User: The target is FlbT, a putative flagellum biosynthesis repressor from Alphaproteobacteria.

Target sequence (residues unprefixed): MPLKLTLRRNEKILIGNAVLQNGDAKSEFVVLNHVPVLREKDMMTEEQADTVAKKIYYTILNMYVSPEQERSFHNFYFLLLKQMLVMPLGDEGLDLMMETSEHIIAGDHYKALKSCKKLIDYEAEVLSHGE

Starting antibody Fv (heavy chain H:, light chain L:, each numbered sequentially): VH: DVQLQESGPSLVKPSQTLSLTCSVTGDSVSNNIWSWIRKFPGNRLEYMGYVFSFIFPAYNPSLKSRISITRDTSKNQYYLDLNSVTTEDTATYYCANGASGYWGQGTLVTVSA VL: DIVLTQSPATLSVTPGNSVSLSCRASQSVLDSLHWYQQKSHESPRLLIKYADELESGIPSRFRGRGRGTRFRLSINSVETEDFGMYFCQQSATLHPTFGGGTKLEIK

The two are predicted to dock like this:
């Protein structure tokens, strides 16, 4: 499926193995073939990954960009998944964890990142109520 | 196939910044994970941190306030900067490929007044 | 962070005999445990990846096993070139760590 991209001025993006930085004006284009794409807003630093769901997200980012290390990141993902399963999750949390895991197993790390963002939002809701 | 070579000063004064370069041939620093590891006197190894195909470095928590790992894809090099060094930073510094199958020769850096 | 404890600290062996080195993790690393050899004045060399996978070019007298928190490296019929330091390393977290090492020396 073609992917339409709109980049803000100076926005960075990963396309395939290339990191591009947009110029000083808004740009639009369509990616015609299936390649990995990661926008700057979807990036996460290690420092930002301060909850279990955010650590899972950061781990998936590493799987995406480090194929020869993917097996170690899968192991780390499973350890984090165990940690999250002891949280008081409802059916929605469990469904999001299953969706994320299904995408990781299928090798679709971009979709895994998308579903994990929803998991991060859900975790924030659960933790705010648990206070 | 892949070769890594460390370069930089062998002597650094306390409170200065230690700066090392790793030159890579046989692979691109824009791909894979590229690491810095050091060996202290007494044969203790410490994983300092790594950088990968874009700007997601991970650093050893004990070094986080003073370490930076960066790269220059046009030169196919990546770099270690370690700020505010002390004599406890005296070690042999290695660059290594993310899979840890390829290591540089190592470079001894002594921190001394 | 995950602490790796290697034992013994030093192991003296006569060439031709077999040895076994231990690495214990403070928490499960599944199979993300790797073994390195470092001889004097050389860089570390990867021997075993993912607990039991022999790296290309490494002699078959080296064998790894384990899963979870307990791992072993075996060397059948030690040769004179095998003397040196052996380290385990985990990669199951964002902060890889090394064990303290085992020195293999001639008896």
């Amino acid at each position: 499926m073609p992917l339409k991209l709109t980049l803000r001025r100076n926005e960075k993006i990963l396309i395939g193995n290339a990191v591009l930085q947009n110029g000083d004006a808004k740009s639009e284009f369509v990616v015609l073939n299936h390649v990995p794409v990661l926008r700057e807003k979807d990036m996460m630093t290690e420092e930002q990954a301060d909850t279990v769901a955010k650590k899972i997200y950061y781990t998936i980012l590493n799987m995406y960009v480090s194929p020869e290390q993917e097996r170690s990141f899968h192991n780390f993902y499973f350890l984090l998944l165990k940690q999250m399963l002891v949280m008081p999750l409802g059916d929605e949390g469990l469904d999001l964890m299953m969706e994320t895991s299904e995408h990781i197993i299928a090798g679709d790390h971009y979709k895994a990142l998308k579903s994990c963002k929803k998991l991060i939002d859900y975790e924030a809701e659960v933790l705010s109520h648990g206070e | 196939d892949v070769q890594l070579q460390e370069s930089g000063p062998s002597l650094v004064k306390p409170s200065q910044t230690l700066s090392l370069t790793c030159s890579v041939t046989g692979d691109s620093v824009s791909n894979n994970i590229w690491s810095w590891i050091r060996k202290f006197p007494g044969n203790r190894l410490e994983y300092m941190g790594y950088v990968f195909s874009f700007i997601f470095p991970a650093y050893n928590p004990s070094l986080k306030s003073r370490i930076s790992i960066t790269r220059d894809t046009s030169k196919n090099q990546y770099y270690l900067d370690l700020n505010s060094v002390t004599t406890e930073d005296t070690a042999t510094y290695y660059c290594a490929n993310g899979a840890s199958g390829y290591w540089g020769q190592g470079t001894l850096v002594t921190v001394s007044a | 962070d995950i602490v790796l404890t290697q034992s013994p600290a030093t192991l003296s062996v006569t060439p031709g005999n077999s040895v076994s080195l231990s690495c214990r993790a403070s928490q499960s690393v599944l199979d993300s445990l790797h073994w390195y050899q470092q001889k004097s004045h050389e860089s570390p060399r990867l021997l075993i990846k993912y607990a039991d996978e022999l790296e290309s070019g490494i002699p078959s007298r080296f064998r790894g096993r384990g899963r979870g928190t307990r791992f072993r490296l075996s060397i059948n019929s030690v040769e004179t070139e095998d003397f040196g330091m052996y380290f385990c390393q985990q990669s199951a977290t964002l902060h890889p760590t090394f064990g303290g090492g085992t020195k293999l020396e001639i008896k």

Every structure and binding outcome here is computed, with nothing measured.

Is H:S30T+H:A58S predicted to improve on the starting sequence?

Expert: Yes, an improvement. In CDR-H2, H:A58 only grazes E46, whereas serine adds a hydroxyl that hydrogen-bonds to it. H:T30 comes within reach of N17, and L:L94 gains packing against E46. The new bond is a plausible cause, though the swaps arrive together. This design becomes the parent sequence.

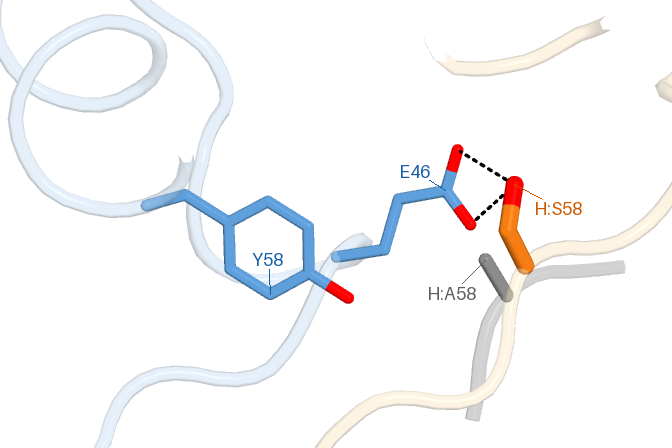
H:A58S beside target E46 and Y58, with the old side chain gray, the new one orange and target residues blue. These views use one predicted model apiece and draw its polar contacts as dashes; only those that persist from model to model count as bonds in the text.

User: What happens to binding with L:S28F+L:Y50I?

Expert: It is predicted to deteriorate sharply, with no reliable pose. L:S28 only skims L79, but L:Y50, in CDR-L2, rests against R71 and hydrogen-bonds to S72. Isoleucine has neither the ring nor the hydroxyl, which may explain the drop.

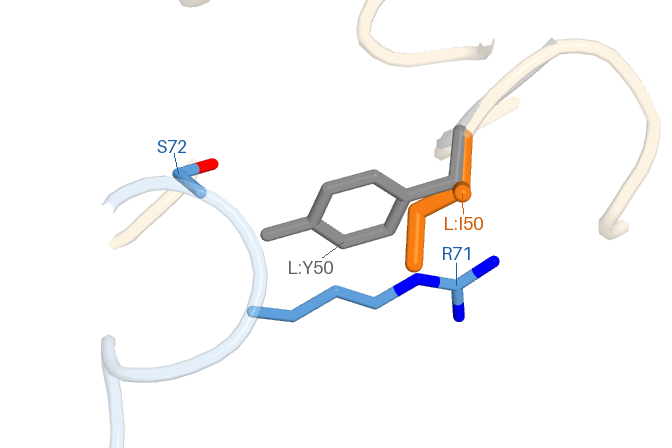
L:Y50I near R71 and S72, overlaid on the parent pose.

User: Is binding preserved, improved or reduced by L:S28R+L:L30I+L:D31E+L:Y50E?

Expert: Greatly reduced in the prediction, and the pose is uncertain. In CDR-L1, L:L30 lies against N75 and L79, while L:D31 forms a salt bridge with R71 and a hydrogen bond with N75. These swaps keep their chemistry but alter their shape, and L:Y50 loses its ring, so several contacts are at risk together.

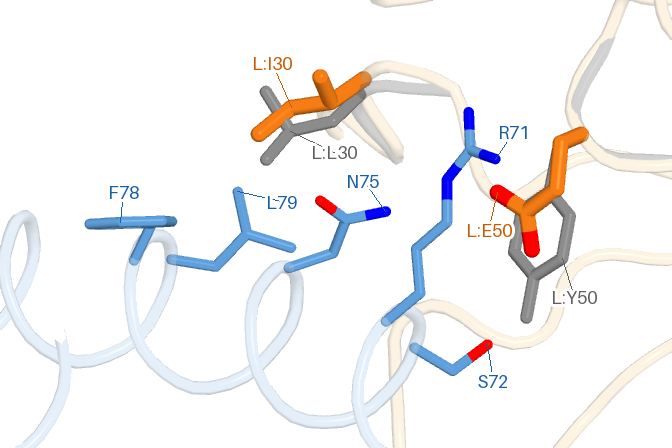
L:Y50E and L:L30I near R71, S72, N75 and L79, overlaid on the parent pose.

User: What does H:S53E+H:P57I+L:L30R+L:S91D do to affinity?

Expert: It lowers predicted affinity steeply, leaving no dependable pose. L:R30 brings a charge where leucine meets hydrophobic L79, and L:D91 replaces a serine bonded to S72. H:S53 sits lightly against L14 and N17, and the H:P57 backbone bonds to Y58. The new charges may fit poorly, but no swap can be singled out.

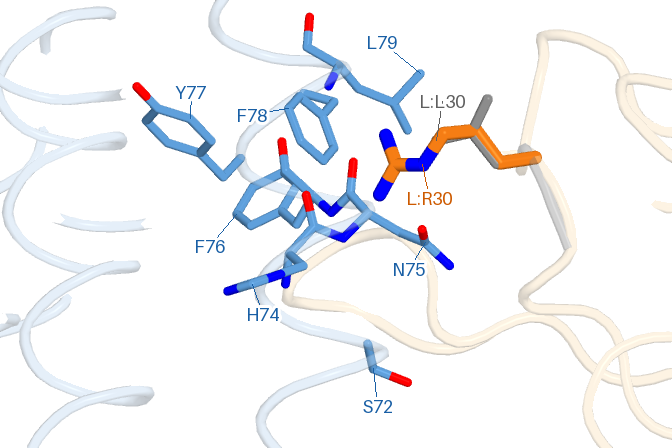
L:L30R near N75, F78 and L79, overlaid on the parent pose.

User: Does H:F52R+H:S53T+H:I55P bind more tightly than the parent sequence?

Expert: Yes, more tightly, according to the model. H:F52 lies against V65 and S66, while arginine, long and able to donate hydrogen bonds, bonds to Y58 and N62. H:T53 turns a faint touch on N17 into packing. H:P55 gives up isoleucine's contacts with L14 and M43 and just reaches V19, though it may stiffen the loop. All three carry forward.

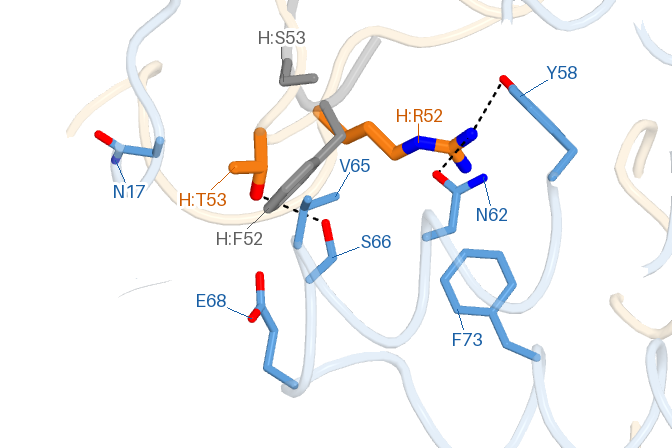
H:F52R and H:S53T with N17, Y58, N62, V65 and S66.

User: Would H:R52F+H:P55I+H:S58A be a gain or a loss?

Expert: A large predicted loss, without a trustworthy pose. These reversions remove the side chains that hydrogen-bond to Y58, N62 and E46. Yet the starting design has all three restored residues and still finds a pose, so the contacts do not fully explain the size of the drop.

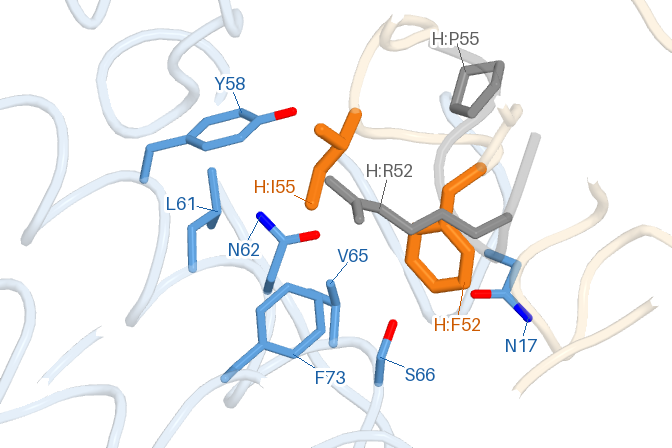
H:R52F and H:P55I near N17, Y58, N62 and V65.

User: Is H:P55A+L:Y50D+L:A92M+L:L94H an improvement?

Expert: No, a long predicted step backward, with no settled pose. L:Y50 again loses its ring, and polar histidine replaces L:L94, which nestles against E46, Y58 and F76 from CDR-L3. H:P55 and L:A92 make only glancing contacts, although methionine could crowd F76 and L79.

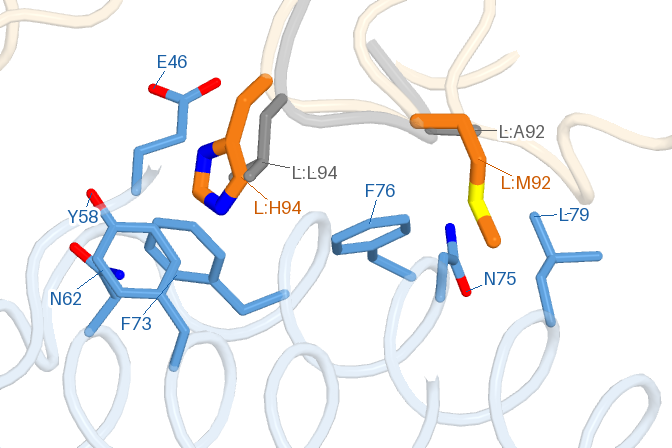
L:L94H and L:A92M near E46, Y58, F76 and L79, overlaid on the parent pose.

User: What happens with H:T30S+H:T53S+H:F54Y?

Expert: Binding probably stays level in the model. H:Y54 keeps phenylalanine's packing on L38, L61 and V65, loses L14, and bonds to the M44 backbone. H:S53 loosens the contact with N17, which H:S30 still brushes. Elsewhere, the L:S91 backbone gains a bond to S72 and H:N32 loses one to Q69. These changes seem to cancel, and the parent sequence stays.

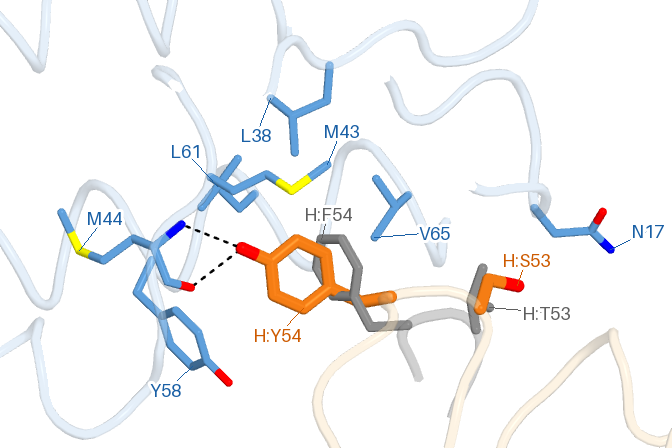
H:F54Y and H:T53S with N17, L38, M44, L61 and V65.

User: Is binding preserved, improved or reduced by L:Y50R+L:L94M?

Expert: Heavily reduced, by prediction, and no clear pose emerges. Arginine at L:50 would put a positive charge beside R71, where tyrosine fits without repulsion. Methionine keeps L:94 hydrophobic but may not match leucine's fit against Y58 and F76.

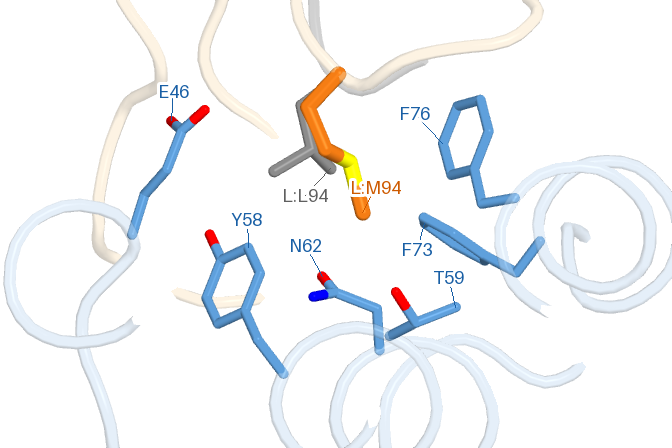
L:L94M near E46, Y58 and F76.

User: What does H:N32R+L:Y50A+L:T93I do to affinity?

Expert: It cuts computed affinity severely, and the pose is unresolved. The swaps replace H:N32, bonded to Q69, L:T93, resting on F76, and L:Y50. Every design that replaces this tyrosine has fared badly, suggesting that its ring and hydroxyl matter, although other swaps always accompany it.

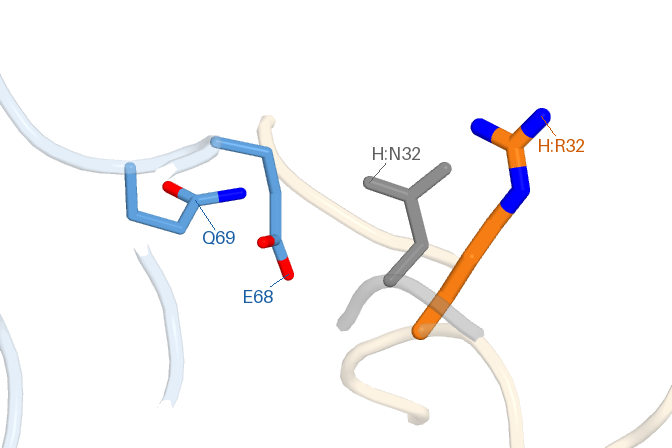
H:N32R near E68 and Q69.

User: Does H:P57I+L:P96Y bind more tightly?

Expert: Yes, it is predicted to. Neither proline has a steady target contact in the parent sequence. H:I57 only brushes E46 and Y58, and L:Y96 makes no lasting contact, so the effect may be indirect, through loop shape. H:F56 gains packing on Y58 and N62, H:F54 shifts from L14 and L38 to V19, and H:N32 loses its bond to Q69. Both swaps are kept, including H:P57I, which earlier appeared in a much poorer design.

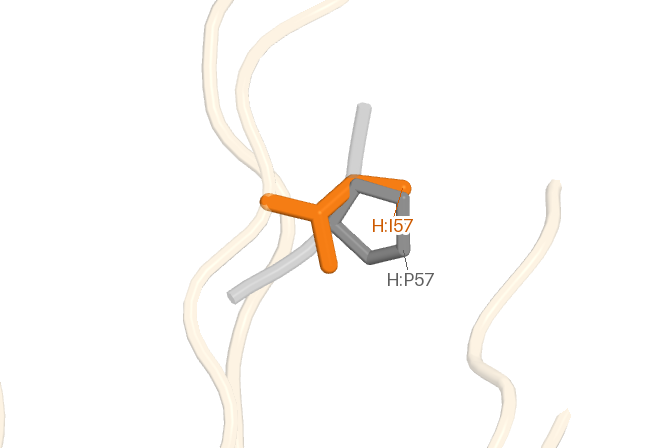
H:P57I, with no target residue close enough to draw.

User: Would H:T30P+H:F54L+L:D31S+L:L94Y be a gain or a loss?

Expert: A large predicted loss. L:S31 gives up aspartate's salt bridge with R71 and its bond to N75. The smaller H:L54 only skims V19 and L14, and H:P30 leaves N17. The bonds from H:R52 to N62 and from L:Y50 to S72 also disappear. L:Y94 keeps leucine's packing and adds a bond to T59, apparently too little to compensate.

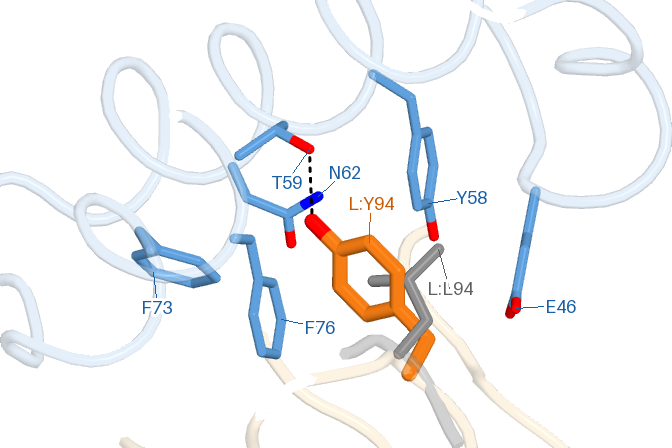
L:L94Y with E46, Y58, T59 and F76.

User: Does L:L30Y+L:D31P+L:S32T improve on the parent sequence?

Expert: No, it is modelled as a major step backward, with no convincing pose. L:L30 fits against N75, F78 and L79, and both L:D31 and L:S32 hydrogen-bond to N75. Proline cannot supply the salt bridge with R71 and may distort CDR-L1, while its bulkier neighbors could crowd the target helix.

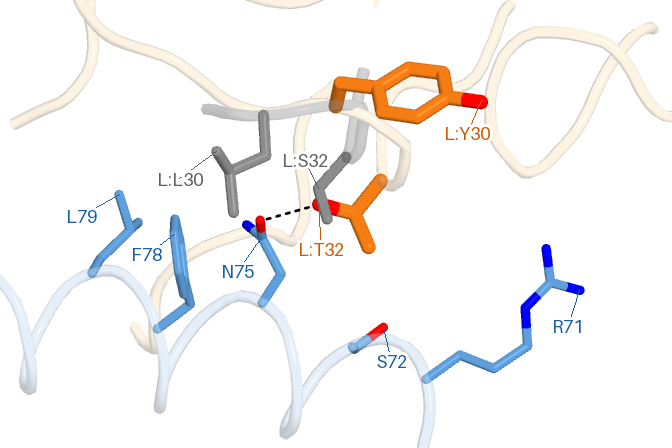
L:S32T and L:L30Y near R71, N75, F78 and L79.

User: What happens with H:N32Y+L:A92V?

Expert: Predicted binding stays about level. Both larger side chains turn glancing contacts into packing, H:Y32 against E68 and L:V92 against N75 and L79. The contacts do not explain why this brings no gain, and neither swap is kept.

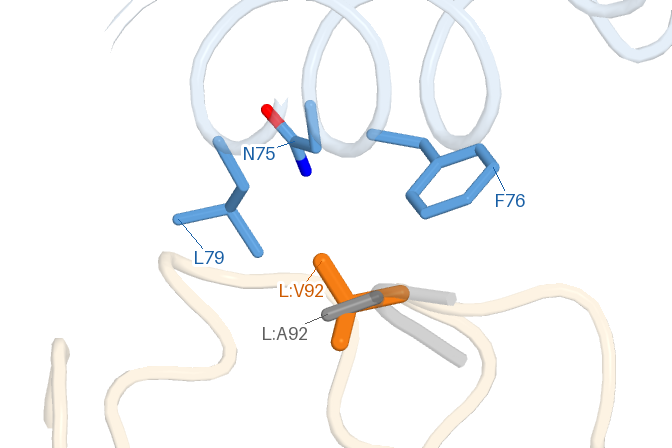
L:A92V with N75, F76 and L79.

User: Is binding preserved, improved or reduced by H:N32S+L:D31Y?

Expert: Strongly reduced in the model, with no reliable pose. H:N32 only grazes E68 and Q69, so suspicion falls on L:Y31, which is bulky and lacks the charge to pair with R71. Even glutamate at this position appears in a much poorer design, so aspartate's length may matter too.

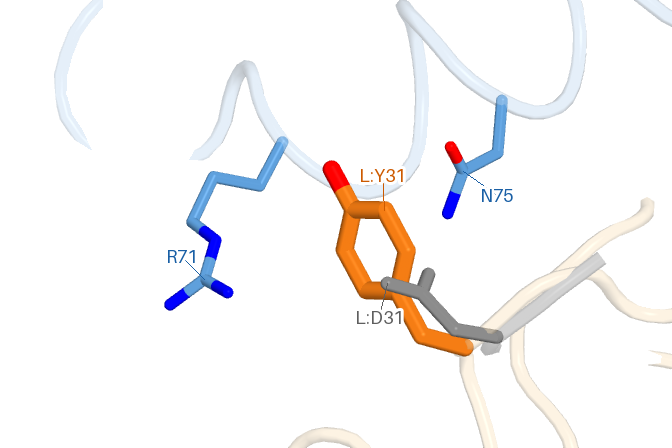
L:D31Y near R71 and N75.

User: What does H:I33P+H:F54Y+H:S100L+L:A92V do to affinity?

Expert: It raises predicted affinity. H:Y54 moves from V19 to M43 and T45, and L:V92 fills out alanine's light touch by packing on N75 and F76. H:P33 loosens the contact with Q69, and H:100 has no steady contact before or after. Nearby, H:R52 trades N62 and F73 for a salt bridge with E68, H:T53 moves from N17 to V19, and H:P55 settles on M43.

H:F54Y and L:A92V each appeared in a level design, so the gain may depend on the combination, perhaps through a repositioned CDR-H2. All four are kept.

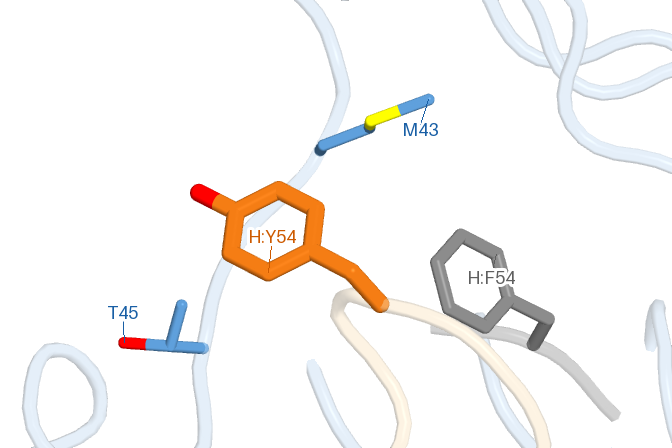
H:F54Y with M43 and T45, the old binder overlaid on the new pose.

User: Which design is best overall, and what does this target want?

Expert: That last design is predicted to bind far better than the start, with moderate confidence in its interface.

Final sequence: VH: DVQLQESGPSLVKPSQTLSLTCSVTGDSVTNNPWSWIRKFPGNRLEYMGYVRTYPFISYNPSLKSRISITRDTSKNQYYLDLNSVTTEDTATYYCANGALGYWGQGTLVTVSA VL: DIVLTQSPATLSVTPGNSVSLSCRASQSVLDSLHWYQQKSHESPRLLIKYADELESGIPSRFRGRGRGTRFRLSINSVETEDFGMYFCQQSVTLHYTFGGGTKLEIK

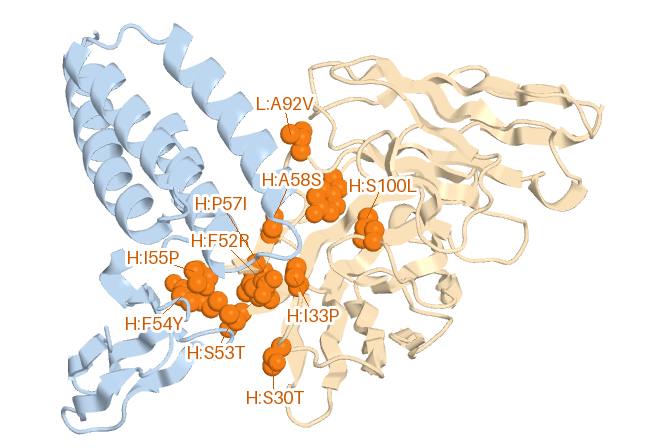
The whole final complex, with the target pale blue, the binder pale orange and side chains that differ from the start as orange spheres.

The predictions favor keeping the light chain's hold on the target helix from R71 to L79. That means acidic L:D31 and L:E53 for R71, aromatic L:Y50 against R71 and S72, and small hydroxyl side chains at L:S32 and L:S91 for S72 and N75. Compact L:L30, L:V92, L:T93 and L:L94 cover the hydrophobic patch of F73, F76, F78 and L79.

In CDR-H2, they favor long, basic H:R52 for S66 and E68, and the H:S58 hydroxyl for E46. H:T53 meets V19, the rings of H:Y54 and H:P55 lie along M43 to T45, and aromatic H:F56 covers L14, L61 and V65.

They disfavor replacing L:L30, L:D31, L:Y50 or L:L94, and undoing H:R52, H:P55 and H:S58 together. Since every design combines swaps, these preferences for individual positions remain inferences.